The target was the phosphocarrier protein HPr from the Terrabacteria group, a small component of the bacterial sugar phosphotransferase system. The site addressed by the binder, a nanobody, comprised a helical surface and the loops beside it. All structures and effects on binding described here were computed, not measured.

Target sequence: MEKEFIIANEKGLHARPATLLVSIASKFDCNITVTYDGVTVDLKSIMNVLSLGLKRGSLITIRTDGVDEVAALKKISENIVNFNLR

Starting nanobody sequence: EVQLVESGGGLVQPGRSLTLSCAASGFNFRGYDMTWYRQAPGKQRELVAFINDGRTFYADSVKGRFTISRDNAKNSIYLQMNSLRPEDTALYYCAAEAMDDSLPDSEYYYWGQGTQVTVSS

Computed backbone of the complex, before any changes:
Amino acid sequence: MEKEFIIANEKGLHARPATLLVSIASKFDCNITVTYDGVTVDLKSIMNVLSLGLKRGSLITIRTDGVDEVAALKKISENIVNFNLR
Amino acid sequence: EVQLVESGGGLVQPGRSLTLSCAASGFNFRGYDMTWYRQAPGKQRELVAFINDGRTFYADSVKGRFTISRDNAKNSIYLQMNSLRPEDTALYYCAAEAMDDSLPDSEYYYWGQGTQVTVSS
């Protein structure tokens, strides 16, 4: 499954919210990736996520693939939406 | 005045160890997440190690060899580098990122100037 998001927070996806998002992703068994500007990394890897440098206005695609892919995408989407409201 | 001052770099032979230190002053150190970066000539800057709420994370290239630690009483972080390789040759520097995302940009990120590590025969 996949879904697109735009990062709306003025600071971007900075260390604290990135850590939370990675911890949420890590609870699921499925493969989860984030793609930005043609670069795809494992959403379960905090170092890879931070290396993307996601800023306000960054268009990202979240892809989930596996047995719990629907639940994973739902929970990740809720987290990103809540972060964007801050 | 805010400062992040790295030390402990030098020239060492492959297989040897170094300990880097980063001393912080002029800001509320406990309110910041801390990171080690490195940059070799002609290469992009690389995230090396990250410490957050006592949790440590490492680039794949250094896992099992490098250890980040934090001492809030001394306003410092450290990077223990074991089994050094020529590929670890770089300028190493620390950075601070505020935990509070409501802070203005001028208080949100701080950067050190770096300490050189050279691993050569």

Residues were numbered sequentially along each chain, not by an antibody scheme. Each mutant was made from, and compared with, the best design so far, termed the incumbent.

The mutation D101->S replaced a CDR3 aspartate that formed a salt bridge with HPr R86 and both lay against and hydrogen-bonded to HPr H14. With it applied, predicted binding was greatly reduced. No reliable pose emerged, plausibly because the short, neutral serine could not replace the carboxylate.

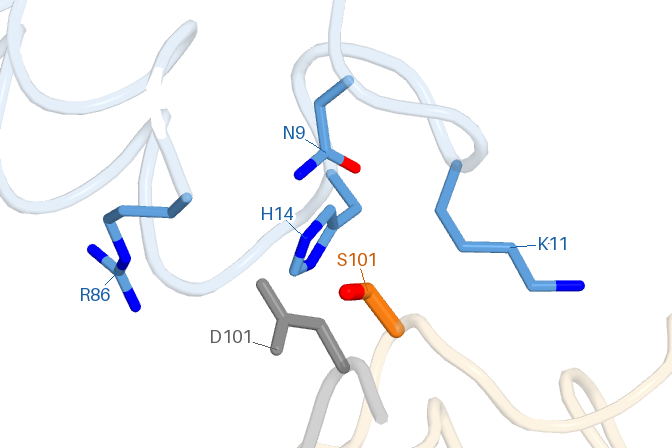
D101->S, with the old side chain in gray, the new one in orange, and HPr N9, K11, H14 and R86 in blue. Only one of the repeated predictions is pictured each time, with dashes for its possible hydrogen bonds; the text follows the consensus of the predictions, so the two can differ.

In CDR1, D33->M exchanged an aspartate that was salt-bridged to HPr R16. After this mutation, the nanobody was predicted to bind far more loosely. Its placement became uncertain, suggesting that a hydrophobic chain was no substitute for the charge pair.

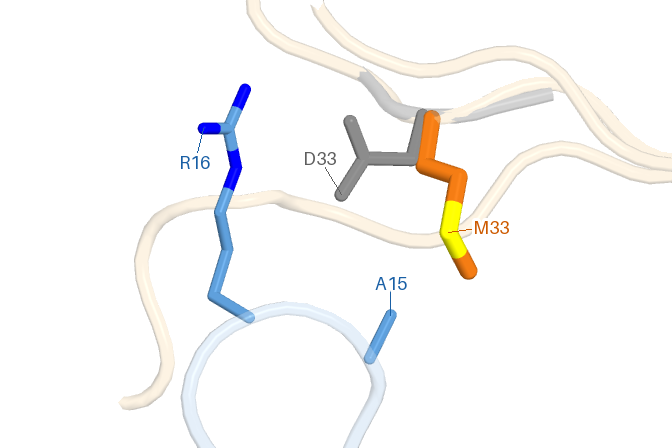
D33->M, overlaid on the incumbent's pose, with HPr A15 and R16.

Y109->N altered a CDR3 tyrosine that only grazed HPr K11 and H14. In this mutant, the modelled association was about as strong as in the incumbent, which was retained. The asparagine made no persistent contact, so the ring had probably contributed little.

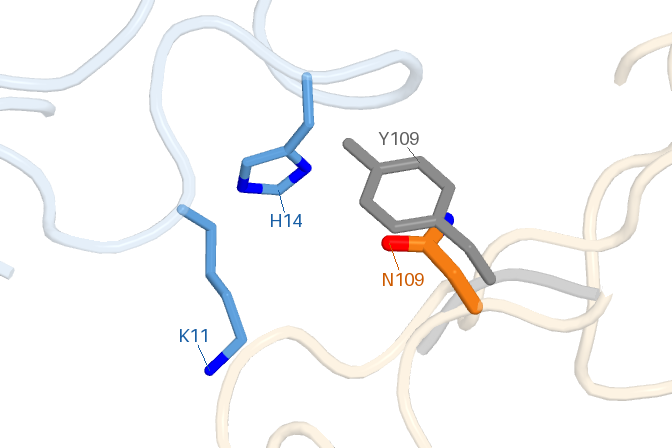
Y109->N beside HPr K11 and H14.

Y108->K changed the adjacent tyrosine, which rested against HPr K11 and H14 and hydrogen-bonded to the latter. With lysine in place, computed binding was much reduced. The complex could not be modelled with confidence, perhaps because the ring was lost and a positive charge now faced HPr K11.

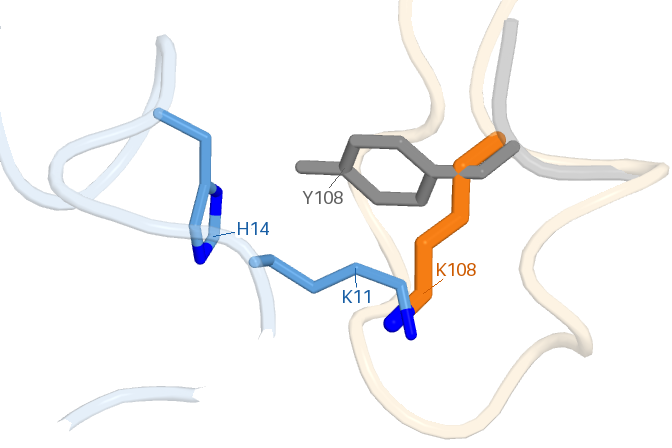
Y108->K, overlaid on the incumbent's pose, with HPr K11 and H14.

In CDR2, F57->L replaced a phenylalanine lying against the helical HPr residues I46 and M47. After the exchange, the nanobody was expected to bind far more loosely. No dependable pose was found, which implied that hydrophobicity without the ring's size and flat face was insufficient here.

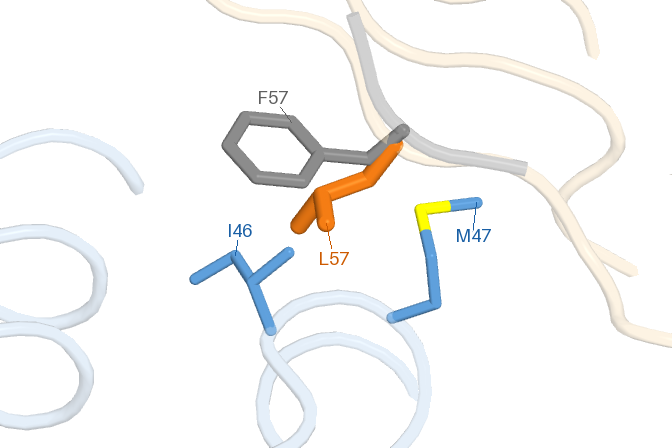
F57->L, overlaid on the incumbent's pose, with HPr I46 and M47.

R55->Y concerned a CDR2 arginine in only marginal contact with HPr T19. In this mutant, the predicted association was far weaker than in the incumbent. The binding mode became uncertain, a result that so slight a contact did not explain.

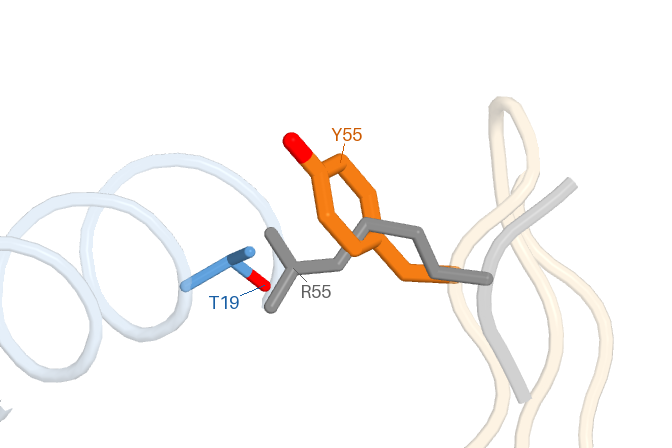
R55->Y, overlaid on the incumbent's pose, with HPr T19.

R55->K placed lysine at the same peripheral position near HPr T19. With it applied, predicted binding was roughly maintained, and the incumbent stood. The lysine had no lasting contact with HPr, so a flexible, positive side chain may have suited the position for indirect reasons.

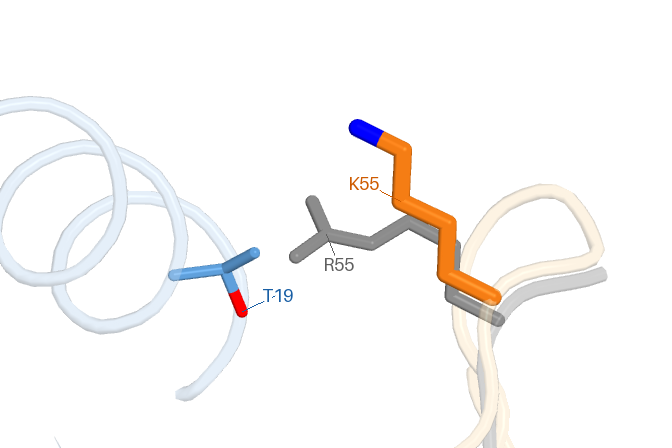
R55->K near HPr T19.

F50->Q removed a CDR2 ring nestled among HPr A15, I46, M47 and L50. After this mutation, the nanobody was expected to bind much more loosely. It could not be placed reliably, probably because a polar amide matched this nonpolar patch poorly.

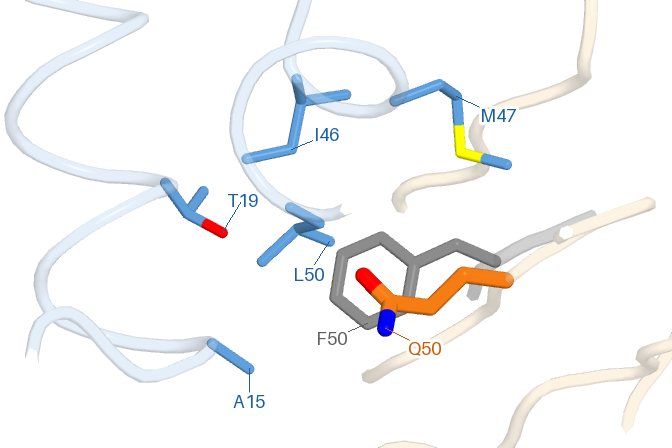
F50->Q, overlaid on the incumbent's pose, with HPr A15, T19, I46, M47 and L50.

L103->Y enlarged a CDR3 residue whose backbone hydrogen-bonded to HPr K11. In this mutant, the computed association was far weaker than in the incumbent. No trustworthy pose resulted. Because tyrosine offered the same backbone groups, the contact alone did not explain the loss, although the ring may have disturbed the loop.

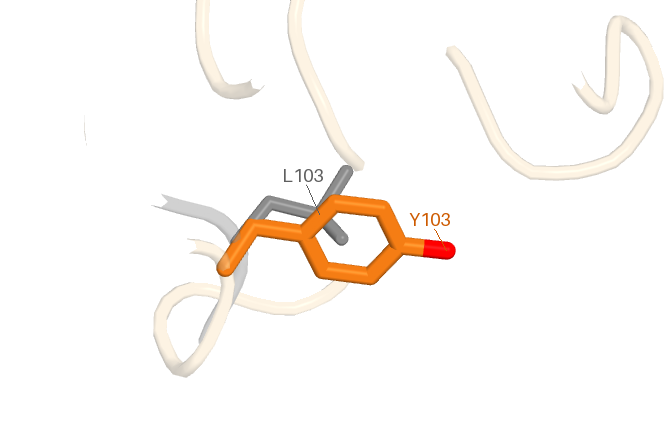
L103->Y, with no HPr residue close enough to be drawn.

Y108->D substituted an acid for the tyrosine that leaned on HPr K11 and H14. With aspartate there, predicted binding was sharply reduced. The pose was again doubtful. Since neither charge was tolerated, loss of the ring seemed the likelier common cause.

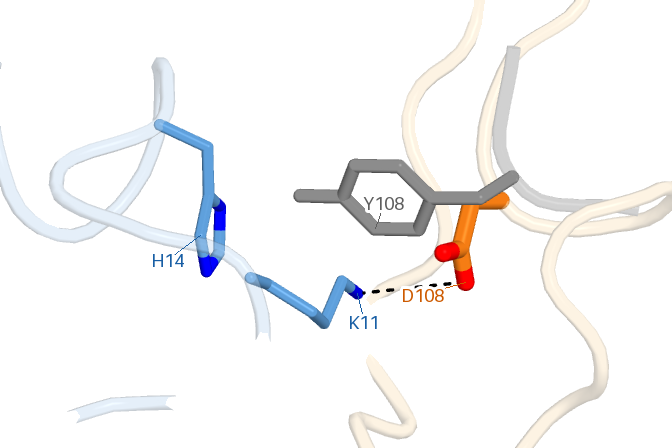
Y108->D beside HPr K11 and H14.

D33->W put a large aromatic group in place of the CDR1 partner of HPr R16. After this change, the nanobody was predicted to bind far more loosely. As with methionine, no credible complex was obtained, consistent with a need for the negative charge.

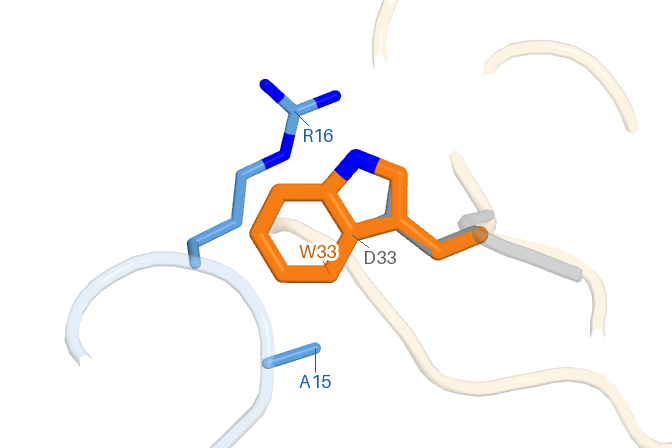
D33->W, overlaid on the incumbent's pose, with HPr A15 and R16.

D53->I replaced the CDR2 aspartate that also paired with HPr R16. In this mutant, the modelled association was much weaker than in the incumbent, which was still the starting design. The nanobody's position was poorly defined, suggesting that the arginine was best held by both carboxylates together.

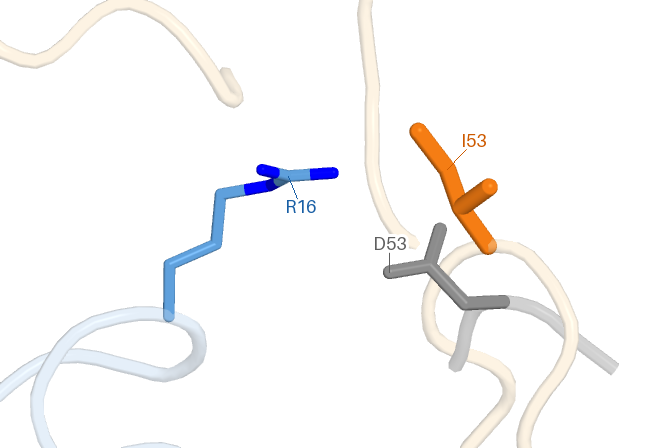
D53->I beside HPr R16.

N52->L changed the neighbouring CDR2 asparagine, which only brushed HPr R16 and T19. With it applied, computed binding was enhanced, and the mutant became the incumbent. The leucine lay against HPr R16, whose aliphatic stem probably suited a nonpolar partner. Elsewhere, nanobody D101 gained a hydrogen bond to HPr N9 and contact with K11, while nanobody F50 and E97 lost their packing against HPr A15, as did F57 against HPr M47.

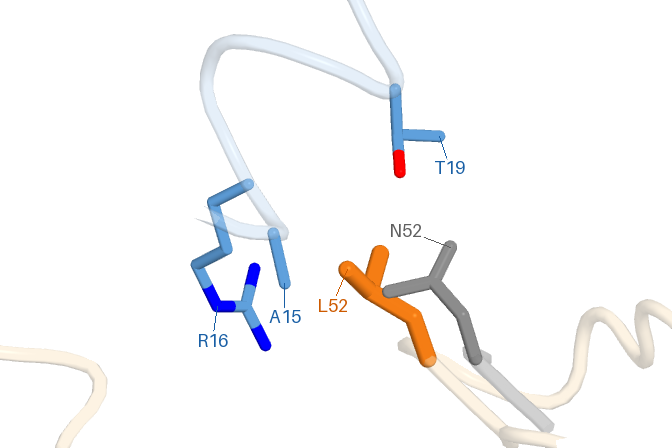
N52->L with HPr A15, R16 and T19.

L52->P exchanged that leucine, now resting on HPr R16, for proline. After this mutation, the nanobody was predicted to bind more loosely, and leucine was kept. Proline made no stable contact, and nanobody D101 lost its new interactions, although F57 and E97 regained their packing against HPr M47 and A15, respectively. Proline probably lacked the necessary reach and may also have constrained CDR2.

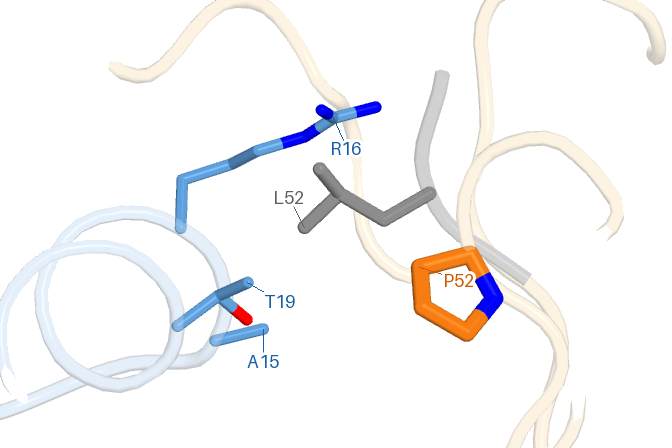
L52->P with HPr A15, R16 and T19.

L52->M instead replaced the leucine against HPr R16 with a longer, unbranched chain. In this mutant, the predicted association was stronger than in the incumbent, and methionine was carried forward. It reached HPr A15, R16 and T19, suggesting that its flexibility let it fit the helix more fully. Nanobody F50 and E97 recovered their packing against HPr A15, and F57 against HPr M47. Meanwhile, F50 parted from HPr I46 and M47, and nanobody D101 lost its hydrogen bond to HPr N9.

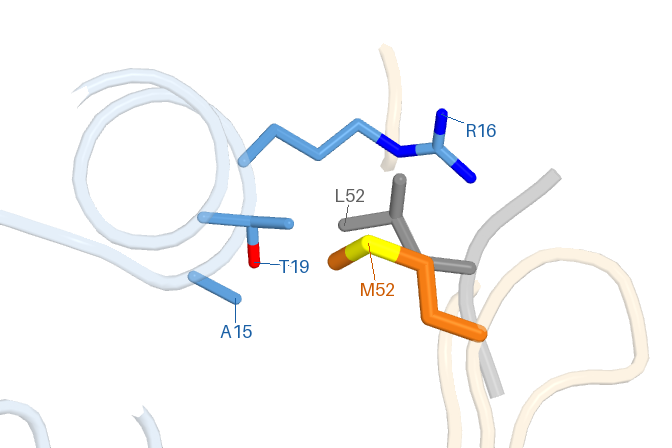
L52->M with HPr A15, R16 and T19.

Y108->F removed the hydroxyl from the CDR3 tyrosine, which in the incumbent still lay against HPr K11 and H14 but no longer hydrogen-bonded to H14. With it applied, predicted binding was enhanced, and the mutant became the incumbent. Phenylalanine preserved the same packing, so the contacts did not explain the gain. One possibility was that it avoided the cost of partly burying an unpaired hydroxyl while keeping the ring that lysine and aspartate lacked.

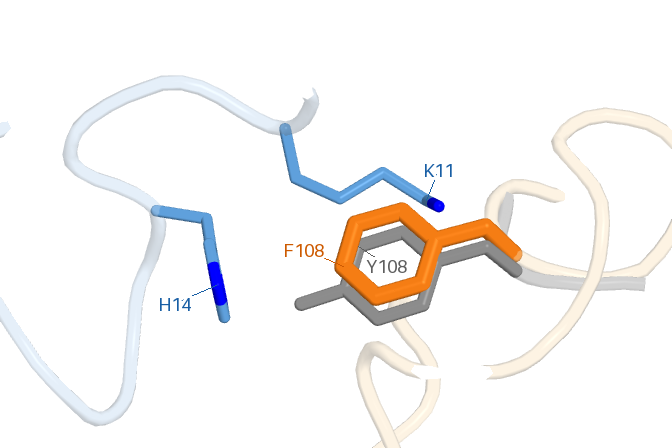
Y108->F beside HPr K11 and H14.

The best design of the series thus carried N52->M + Y108->F relative to the start. It was predicted to bind far better than the starting nanobody, and its interface was modelled with confidence.

Final nanobody sequence: EVQLVESGGGLVQPGRSLTLSCAASGFNFRGYDMTWYRQAPGKQRELVAFIMDGRTFYADSVKGRFTISRDNAKNSIYLQMNSLRPEDTALYYCAAEAMDDSLPDSEFYYWGQGTQVTVSS

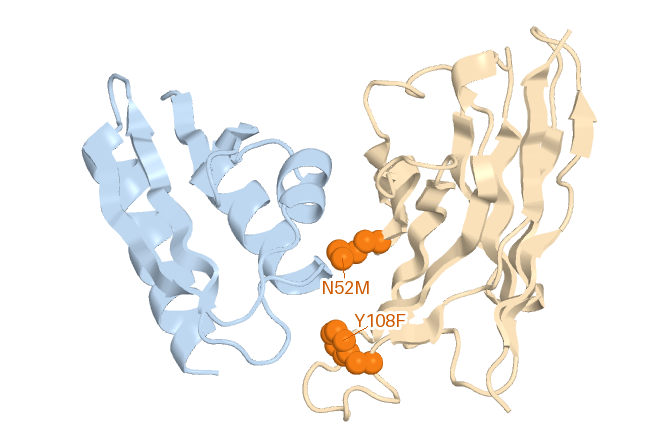
The final complex, with HPr in pale blue, the nanobody in pale orange, and the side chains that differ from the start as orange spheres.

Taken together, the predictions favoured a binder that met the basic residues of HPr with acids. Nanobody D33 and D53 paired with HPr R16, and D101 engaged HPr H14 and R86. They also favoured aromatic rings at three nanobody positions: F50 against HPr A15 and L50, F57 against HPr I46 and M47, and F108 against HPr K11 and H14. At position 52, a flexible hydrophobic chain spanning HPr A15, R16 and T19 did best, with methionine ahead of leucine, and leucine ahead of both asparagine and proline. Nanobody L47, E97, M99 and D105 also contacted the target, but their preferences were not tested.

The predictions argued against neutralising the tested acids, replacing the three rings with aliphatic, polar or charged groups, and introducing tyrosine at position 55 or 103. Lysine at position 55 and asparagine at position 109 were tolerated but offered no predicted advantage.